# Side-chain changes in a minibinder against a small CPxCG-related zinc finger protein

The target is a small CPxCG-related zinc finger protein from Pseudobacteriovorax antillogorgiicola, possibly one domain of it: MTCPRCQMDGKLKKRPFGEQAIAALVVWGELDQRLVDQPICEDCYEELRETLIERESEIPNAAQTVGQAS

The starting binder has 76 residues: SMSAKEKLKAVLERKVSKFGSELQEKKDILIDTIDELPEFVAELLLRRAEREDSEEGINKVLDAVKMLYLVMKRRR

A model of the two together, with the target as the first chain:
């Protein structure tokens, strides 16, 4: 299966992010709004998760957001 | 003691005023949409808008207002 975010072939899984994580990733330009709730590969998921952790201080209610994304 | 939504509107009004009519029209279409966003979304947008000084950067913030409105509406 081809990942819609990185265009690499691999296993895709739908890994829902919480509302705050989605908002942060879209505001930061890390996630296209059309890909919200779409299956992505493990590497893309981990990249987004790492970005959320790295920029945790910029997210209102960050502890809840990171917990939901992991 | 302005809310994040009020601050975001003020920042966008001020920064858009430096650019042409197309961006001002886009802002006018989207400015009231900010009221429909959750407060935490407005806080995220405000932090980004404060850092943006270019026409392209402000255009992307306005795009993000629309995109997040559609995402949040779809998920309700």
């Amino acid at each position: 299966m081809t990942c819609p975010r990185c265009q690499m072939d691999g296993k895709l899984k739908k890994r829902p992010f919480g509302e705050q994580a989605i908002a942060a990733l879209v505001v930061w330009g890390e996630l296209d709004q059309r890909l919200v709730d779409q299956p992505i590969c493990e590497d893309c998921y981990e990249e987004l998760r790492e970005t959320l952790i790295e920029r945790e201080s910029e997210i209102p209610n960050a502890a809840q957001t990171v917990g939901q994304a992991s | 003691s302005m809310s994040a939504k009020e601050k975001l509107k003020a920042v966008l009004e001020r920064k858009v005023s430096k650019f042409g009519s197309e961006l001002q029209e886009k802002k006018d279409i989207l400015i009231d949409t900010i009221d429909e966003l959750p407060e935490f979304v407005a806080e995220l947008l405000l932090r980004r808008a404060e850092r943006e000084d270019s026409e392209e950067g402000i255009n992307k913030v306005l795009d993000a207002v629309k995109m997040l409105y559609l995402v949040m509406k779809r998920r309700r």

The site centers on a target helix bearing Glu19, Gln20, Ile22, Ala23, Ala24, Val26 and Val27. Gln33, Val36 and Asp37 lie on one flank, and Arg55, Ser57, Glu58 and Pro60 on the other. The binder meets it with helix 3 (positions 40 to 51) and helix 4 (67 to 75). All structures and binding effects here are computed, not measured, and may be mistaken.

Each variant is made from and compared with the incumbent, the best design so far. Changed residues are always the binder's.

(1) For the Arg48→Val variant, the interface is predicted to be weaker. Arg48 lies against target Val27 and hydrogen-bonds to its backbone. Valine is too short to do more than graze Val27 and has no side-chain donor, which probably explains the loss. A repulsion between binder Arg51 and target Arg55 also disappears, without offsetting it.

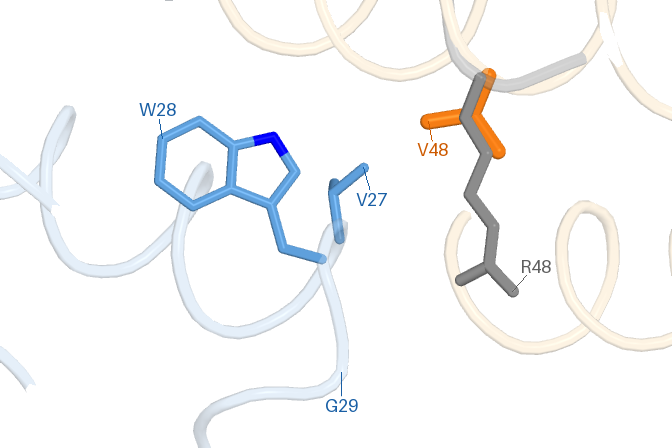
Arg48→Val beside target Val27, Trp28 and Gly29, with the old side chain gray, the new one orange and the target's residues blue. Dashes in these pictures mark polar contacts in a single prediction; the text follows the consensus of the predictions, so the two can differ.

(2) With Leu68→Ile, the modelled association seems to hold. Both isomers rest on target Ala23 and Val26, suggesting that this nonpolar patch accepts either shape. Binder Met72 loses touch with target Glu19, and binder Arg75 with Ile22, at little apparent cost. The incumbent keeps Leu68.

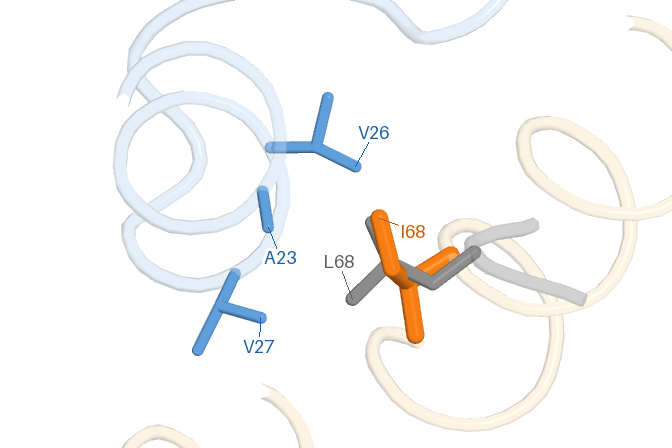
Leu68→Ile with target Ala23, Val26 and Val27.

(3) The Arg75→Gln form is predicted to grip the target far less tightly. Arg75 lies along target Ile22 and forms a salt bridge with Asp37, whereas the variant has no reliable bound structure. Glutamine is shorter and neutral, so loss of the charge pair is a likely cause.

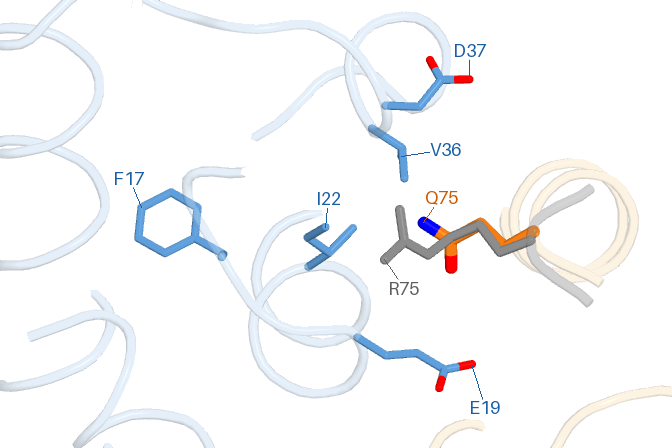
Arg75→Gln near target Glu19, Ile22, Val36 and Asp37.

(4) Swapping in Val41→Thr, Leu68→Asn and Arg75→Ser gives a much weaker predicted binder, which cannot be placed with confidence. Val41 only brushes target Ala23, but Leu68 covers Ala23 and Val26, a poor setting for a polar amide. Serine also cannot supply the salt bridge to Asp37. The separate effects are unresolved.

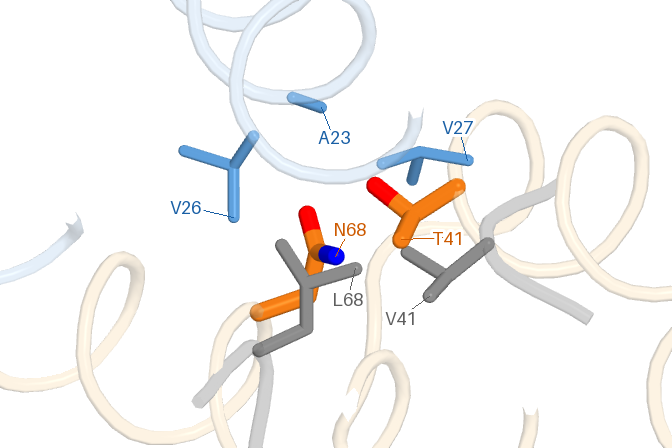
Leu68→Asn and Val41→Thr with target Ala23, Val26 and Val27.

(5) Predicted affinity after Leu45→Tyr, Arg48→Tyr and Met67→Ser is greatly reduced, and the binding geometry becomes uncertain. In the incumbent, Leu45 and Arg48 both meet target Val27, and Met67 meets Gln33. The rings may crowd Val27, and serine may fall short of Gln33.

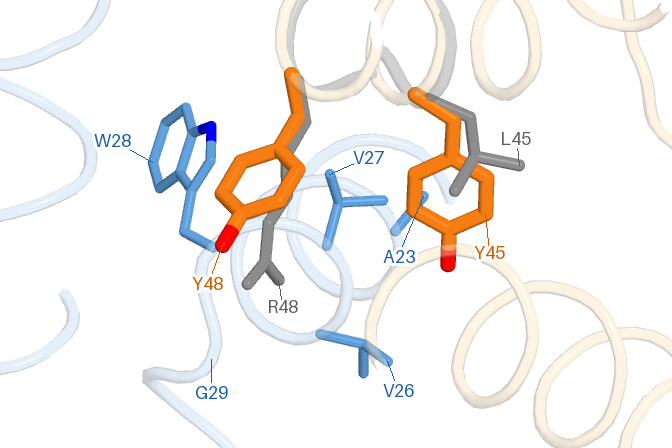
Arg48→Tyr and Leu45→Tyr near target Val26, Val27 and Trp28, with the variant laid onto the earlier design's pose.

(6) For the Glu43→Ile variant, the computed interface is stronger. Both side chains touch target Pro60, and binder Met72 slips away from Glu19, so no added contact explains the gain. A hydrocarbon plausibly suits the proline ring better than a carboxylate does, especially with acidic Glu58 nearby. This variant becomes the incumbent.

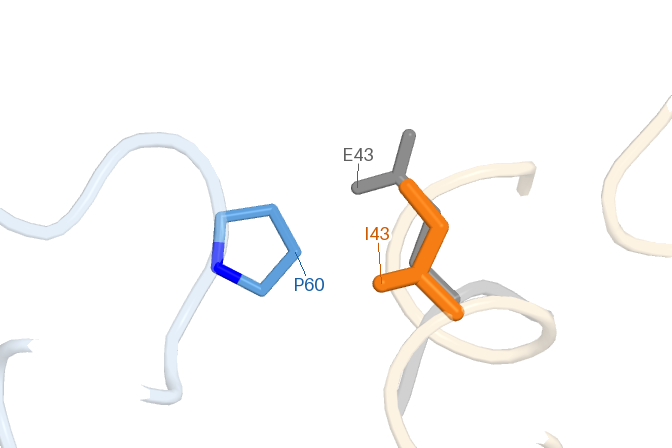
Glu43→Ile with target Pro60.

(7) With Phe40→Lys, Leu44→Met and Arg48→Trp, the predicted association deteriorates sharply, leaving no dependable pose. Phe40 spans target Glu19, Gln20, Ala23 and Pro60, while Leu44 sits among Ala23, Ala24, Val27 and Pro60. Putting a charge into this largely nonpolar cluster may be costly, as may removing the Arg48 hydrogen bond, but neither is tested alone here.

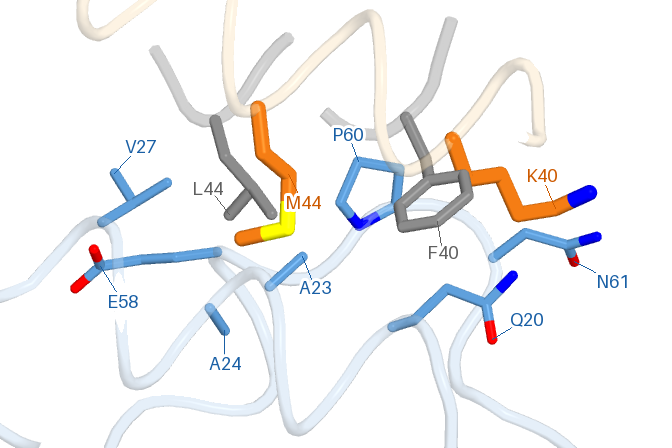
Leu44→Met and Phe40→Lys with target Gln20, Ala23, Ala24, Val27 and Pro60.

(8) The form carrying Phe40→His, Ile43→Leu and Leu68→Asp is expected to hold the target far more loosely. The binder adopts a different pose, in which none of the new residues keeps a steady contact. Their predecessors cover target Ala23, Val26 and Pro60, among others, so added polarity at 40 and 68 is a plausible cause.

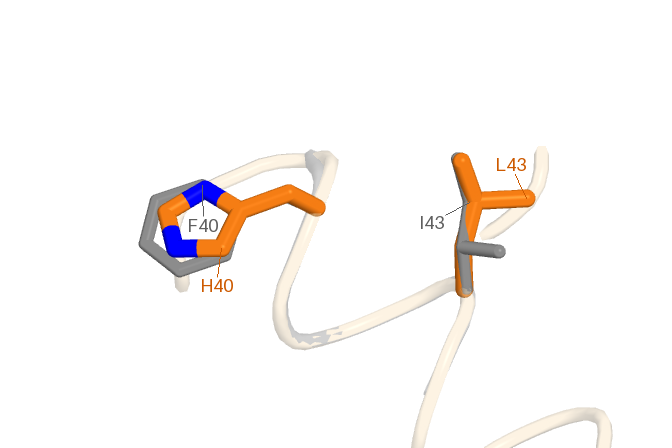
Phe40→His and Ile43→Leu, with the old binder laid onto the new pose and no target residue close enough to draw.

(9) Swapping in Arg74→Thr yields a weaker predicted binder. Arg74 hydrogen-bonds to both the backbone and the side chain of target Gln33, while threonine makes no lasting contact. The position appears to need a long donor to span the gap.

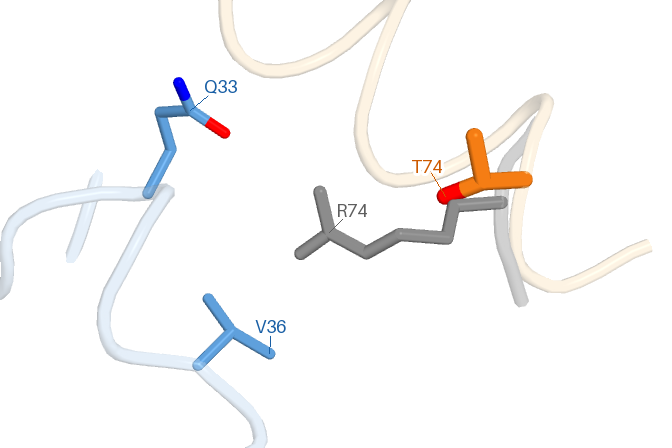
Arg74→Thr with target Gln33 and Val36.

(10) Computed affinity after Leu45→Met is much lower. Leucine packs against target Val27, which methionine hardly reaches. On helix 4, binder Arg74 trades its Gln33 hydrogen bonds for a salt bridge with Asp37, and Met72 regains Glu19. These distant shifts suggest that position 45 helps set how the whole binder sits.

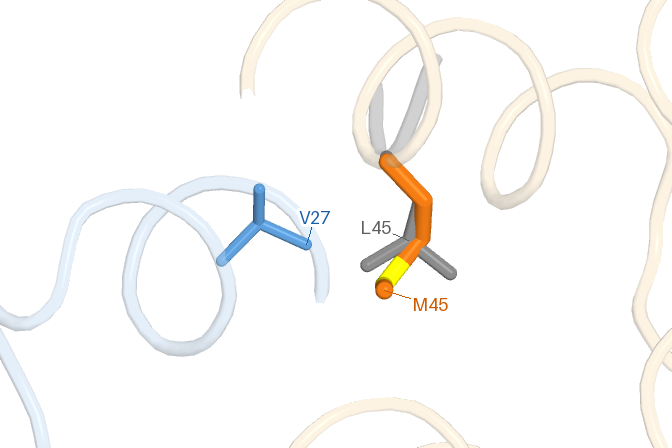
Leu45→Met with target Val27.

(11) For the Leu45→Phe variant, the interface is predicted to be far weaker. The ring preserves contact with target Val27, yet binder Arg74 again loses its hydrogen bonds to Gln33. Since both methionine and phenylalanine fare badly, leucine's shape probably matters beyond its hydrophobicity.

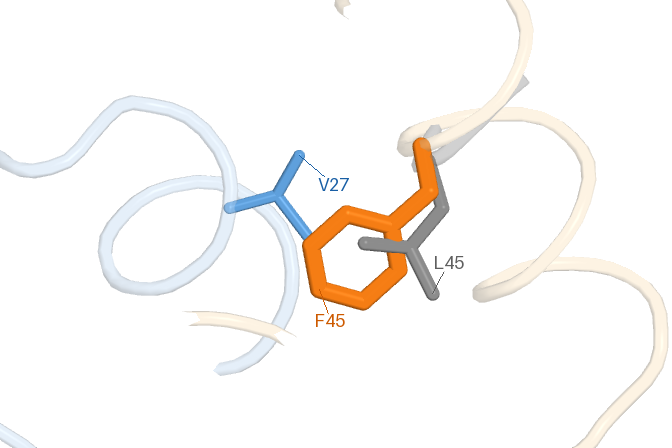
Leu45→Phe with target Val27.

(12) With Val41→Leu, Leu45→Phe and Arg47→Ile, the modelled association falls off steeply, and no trustworthy complex emerges. Isoleucine cannot reproduce the hydrogen bond from Arg47 to the backbone of target Glu58, and leucine adds bulk near Ala23. Phe45 is already damaging alone, so little can be concluded about the other changes.

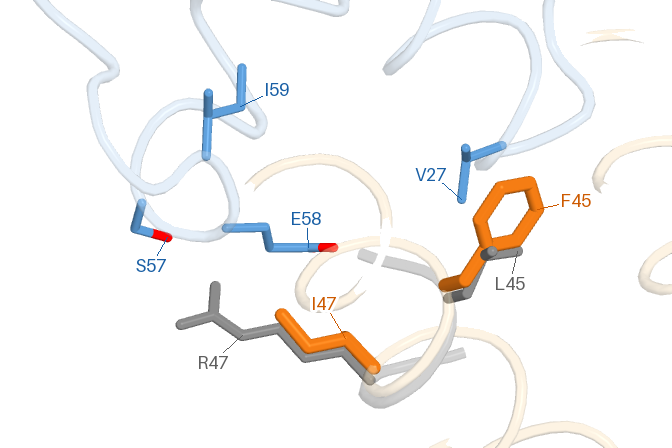
Arg47→Ile and Leu45→Phe with target Val27, Ser57, Glu58 and Ile59.

(13) The Ile43→Tyr form is predicted to grip less tightly. Tyrosine still touches target Pro60, but binder Phe40 no longer does. The larger ring may displace its neighbor, so a compact nonpolar residue seems the better fit.

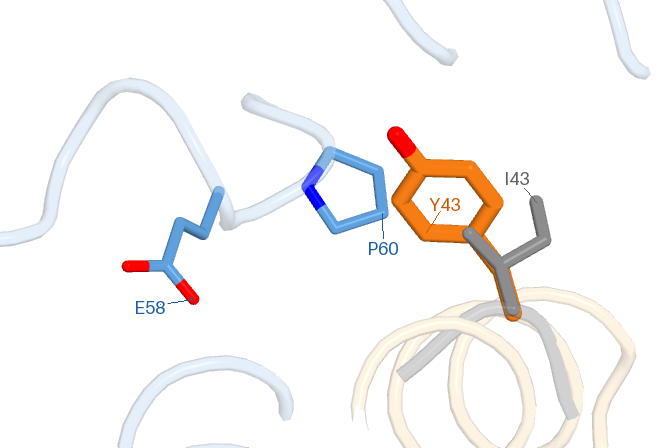
Ile43→Tyr with target Glu58 and Pro60.

(14) Swapping in Met67→Gln produces a much stronger predicted binder. Methionine only leans on target Gln33. Glutamine keeps that contact, reaches Val26 and hydrogen-bonds to the Gln33 backbone. Binder Leu68 also gains Val27, and Leu70 gains Gln33. An amide of similar length apparently satisfies a backbone group and seats helix 4 more closely. This variant becomes the incumbent.

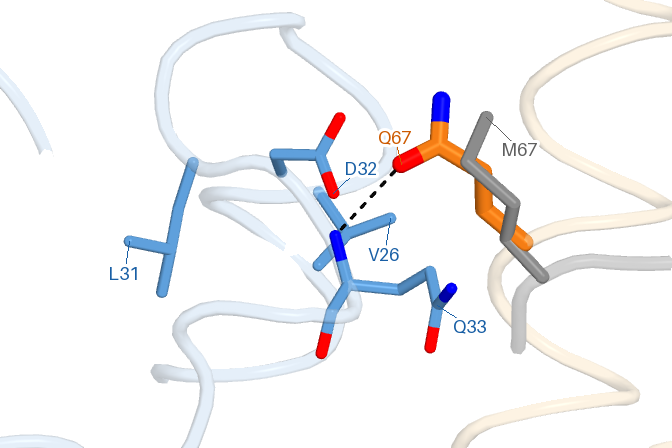
Met67→Gln with target Val26, Leu31, Asp32 and Gln33.

(15) Predicted affinity after Val41→Ala, Leu70→Glu and Met72→Phe is improved. Phe72 lies on target Glu19 and Ala23, where Met72 has no stable contact in the incumbent. Ala41, like valine, only skims Ala23, and Glu70 gives up most of leucine's contact with Gln33. Binder Leu68 loses Val27, and Val71 loses Val36. The new aromatic packing could account for the gain, but is not isolated. All three changes pass into the incumbent.

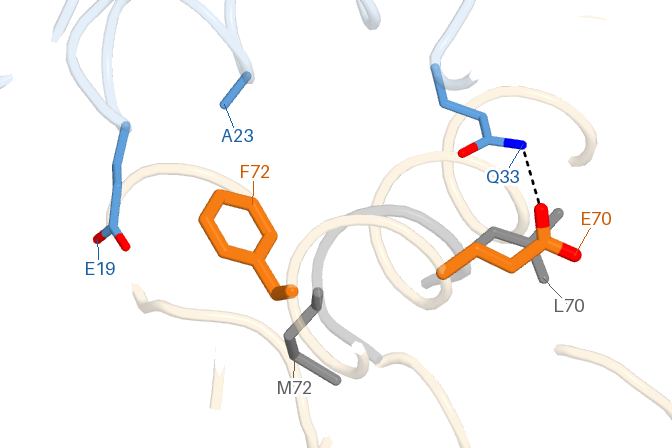
Met72→Phe and Leu70→Glu with target Glu19, Ala23 and Gln33.

(16) For the variant with Arg48→Phe, Val71→Ile and Arg75→Thr, the modelled interface is weaker. Ile71 adds target Ile22 and Val36 to its Gln33 contact. However, Phe48 touches Val27 without the backbone hydrogen bond, binder Leu44 loses Val27, and Thr75 lacks the Asp37 salt bridge. Binder Arg74 abandons Gln33 to pair with Asp37, which may soften that loss. The extra packing seems not to repay the missing polar bonds.

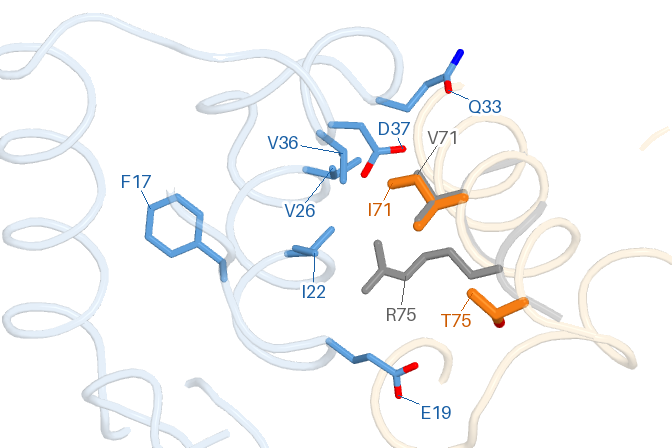
Val71→Ile and Arg75→Thr with target Ile22, Gln33, Val36 and Asp37.

(17) With Leu44→Lys, Gln67→Leu and Glu70→His, the predicted association worsens greatly, and the binder's placement is unreliable. Lysine brings a charge into leucine's nonpolar seat among target Ala23, Ala24, Val27 and Pro60. Leu67 cannot make glutamine's hydrogen bond to Gln33, a residue that Glu70 only grazes. Any combination of these changes may be responsible.

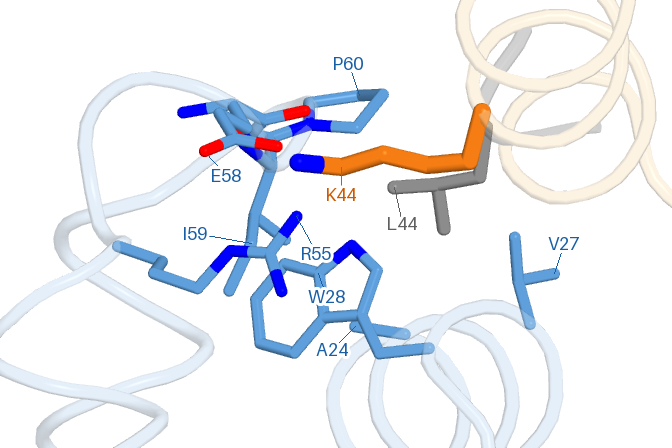
Leu44→Lys near target Ala24, Val27, Trp28 and Pro60, with the variant laid onto the earlier design's pose.

(18) The Glu70→Gln form is expected to grip about as tightly as the incumbent. Glutamine packs against target Gln33 and hydrogen-bonds to it, where glutamate is barely in contact. The contacts do not explain why this brings no clear gain. Glu70 stays.

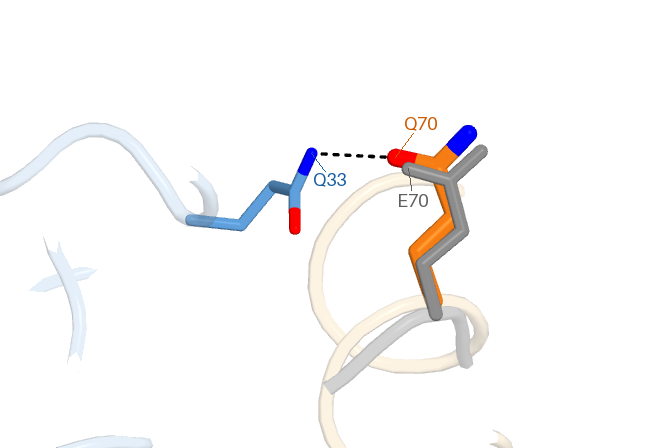
Glu70→Gln with target Gln33.

The best design overall is variant 15, which is predicted to bind far better than the start and has a confidently modelled interface. It carries Val41→Ala, Glu43→Ile, Met67→Gln, Leu70→Glu and Met72→Phe.

Its sequence is: SMSAKEKLKAVLERKVSKFGSELQEKKDILIDTIDELPEFAAILLLRRAEREDSEEGINKVLDAVKQLYEVFKRRR

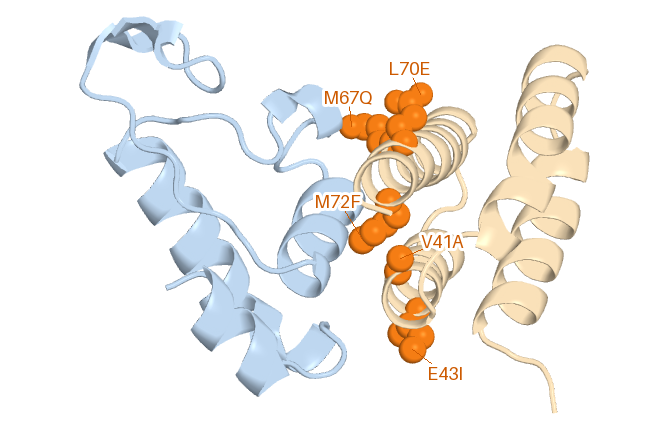
The whole final complex, with the target pale blue, the binder pale orange and the side chains that differ from the start as orange spheres.

The predictions favor a closely fitted nonpolar center over target Ala23, Ala24, Val26, Val27 and Pro60. Binder Phe40 and Leu44 supply much of it, with leucine at 45, compact isoleucine at 43, and leucine or isoleucine at 68. Phe72 extends the cover toward Glu19, although its evidence comes from a combined change.

Around that center, they favor long polar side chains, several of which reach the target's backbone. Binder Gln67 and Arg74 bond to Gln33, Arg48 to Val27 and Arg47 to Glu58, while Arg75 pairs with Asp37. Single changes support all of these except Arg47. Position 70 accepts either glutamate or glutamine.

The predictions argue against shortening the arginines at 48, 74 and 75, placing methionine or phenylalanine at 45, or placing tyrosine or glutamate at 43. Polar or charged residues at 40, 44 and 68 also look unfavorable, though these appear only alongside other changes.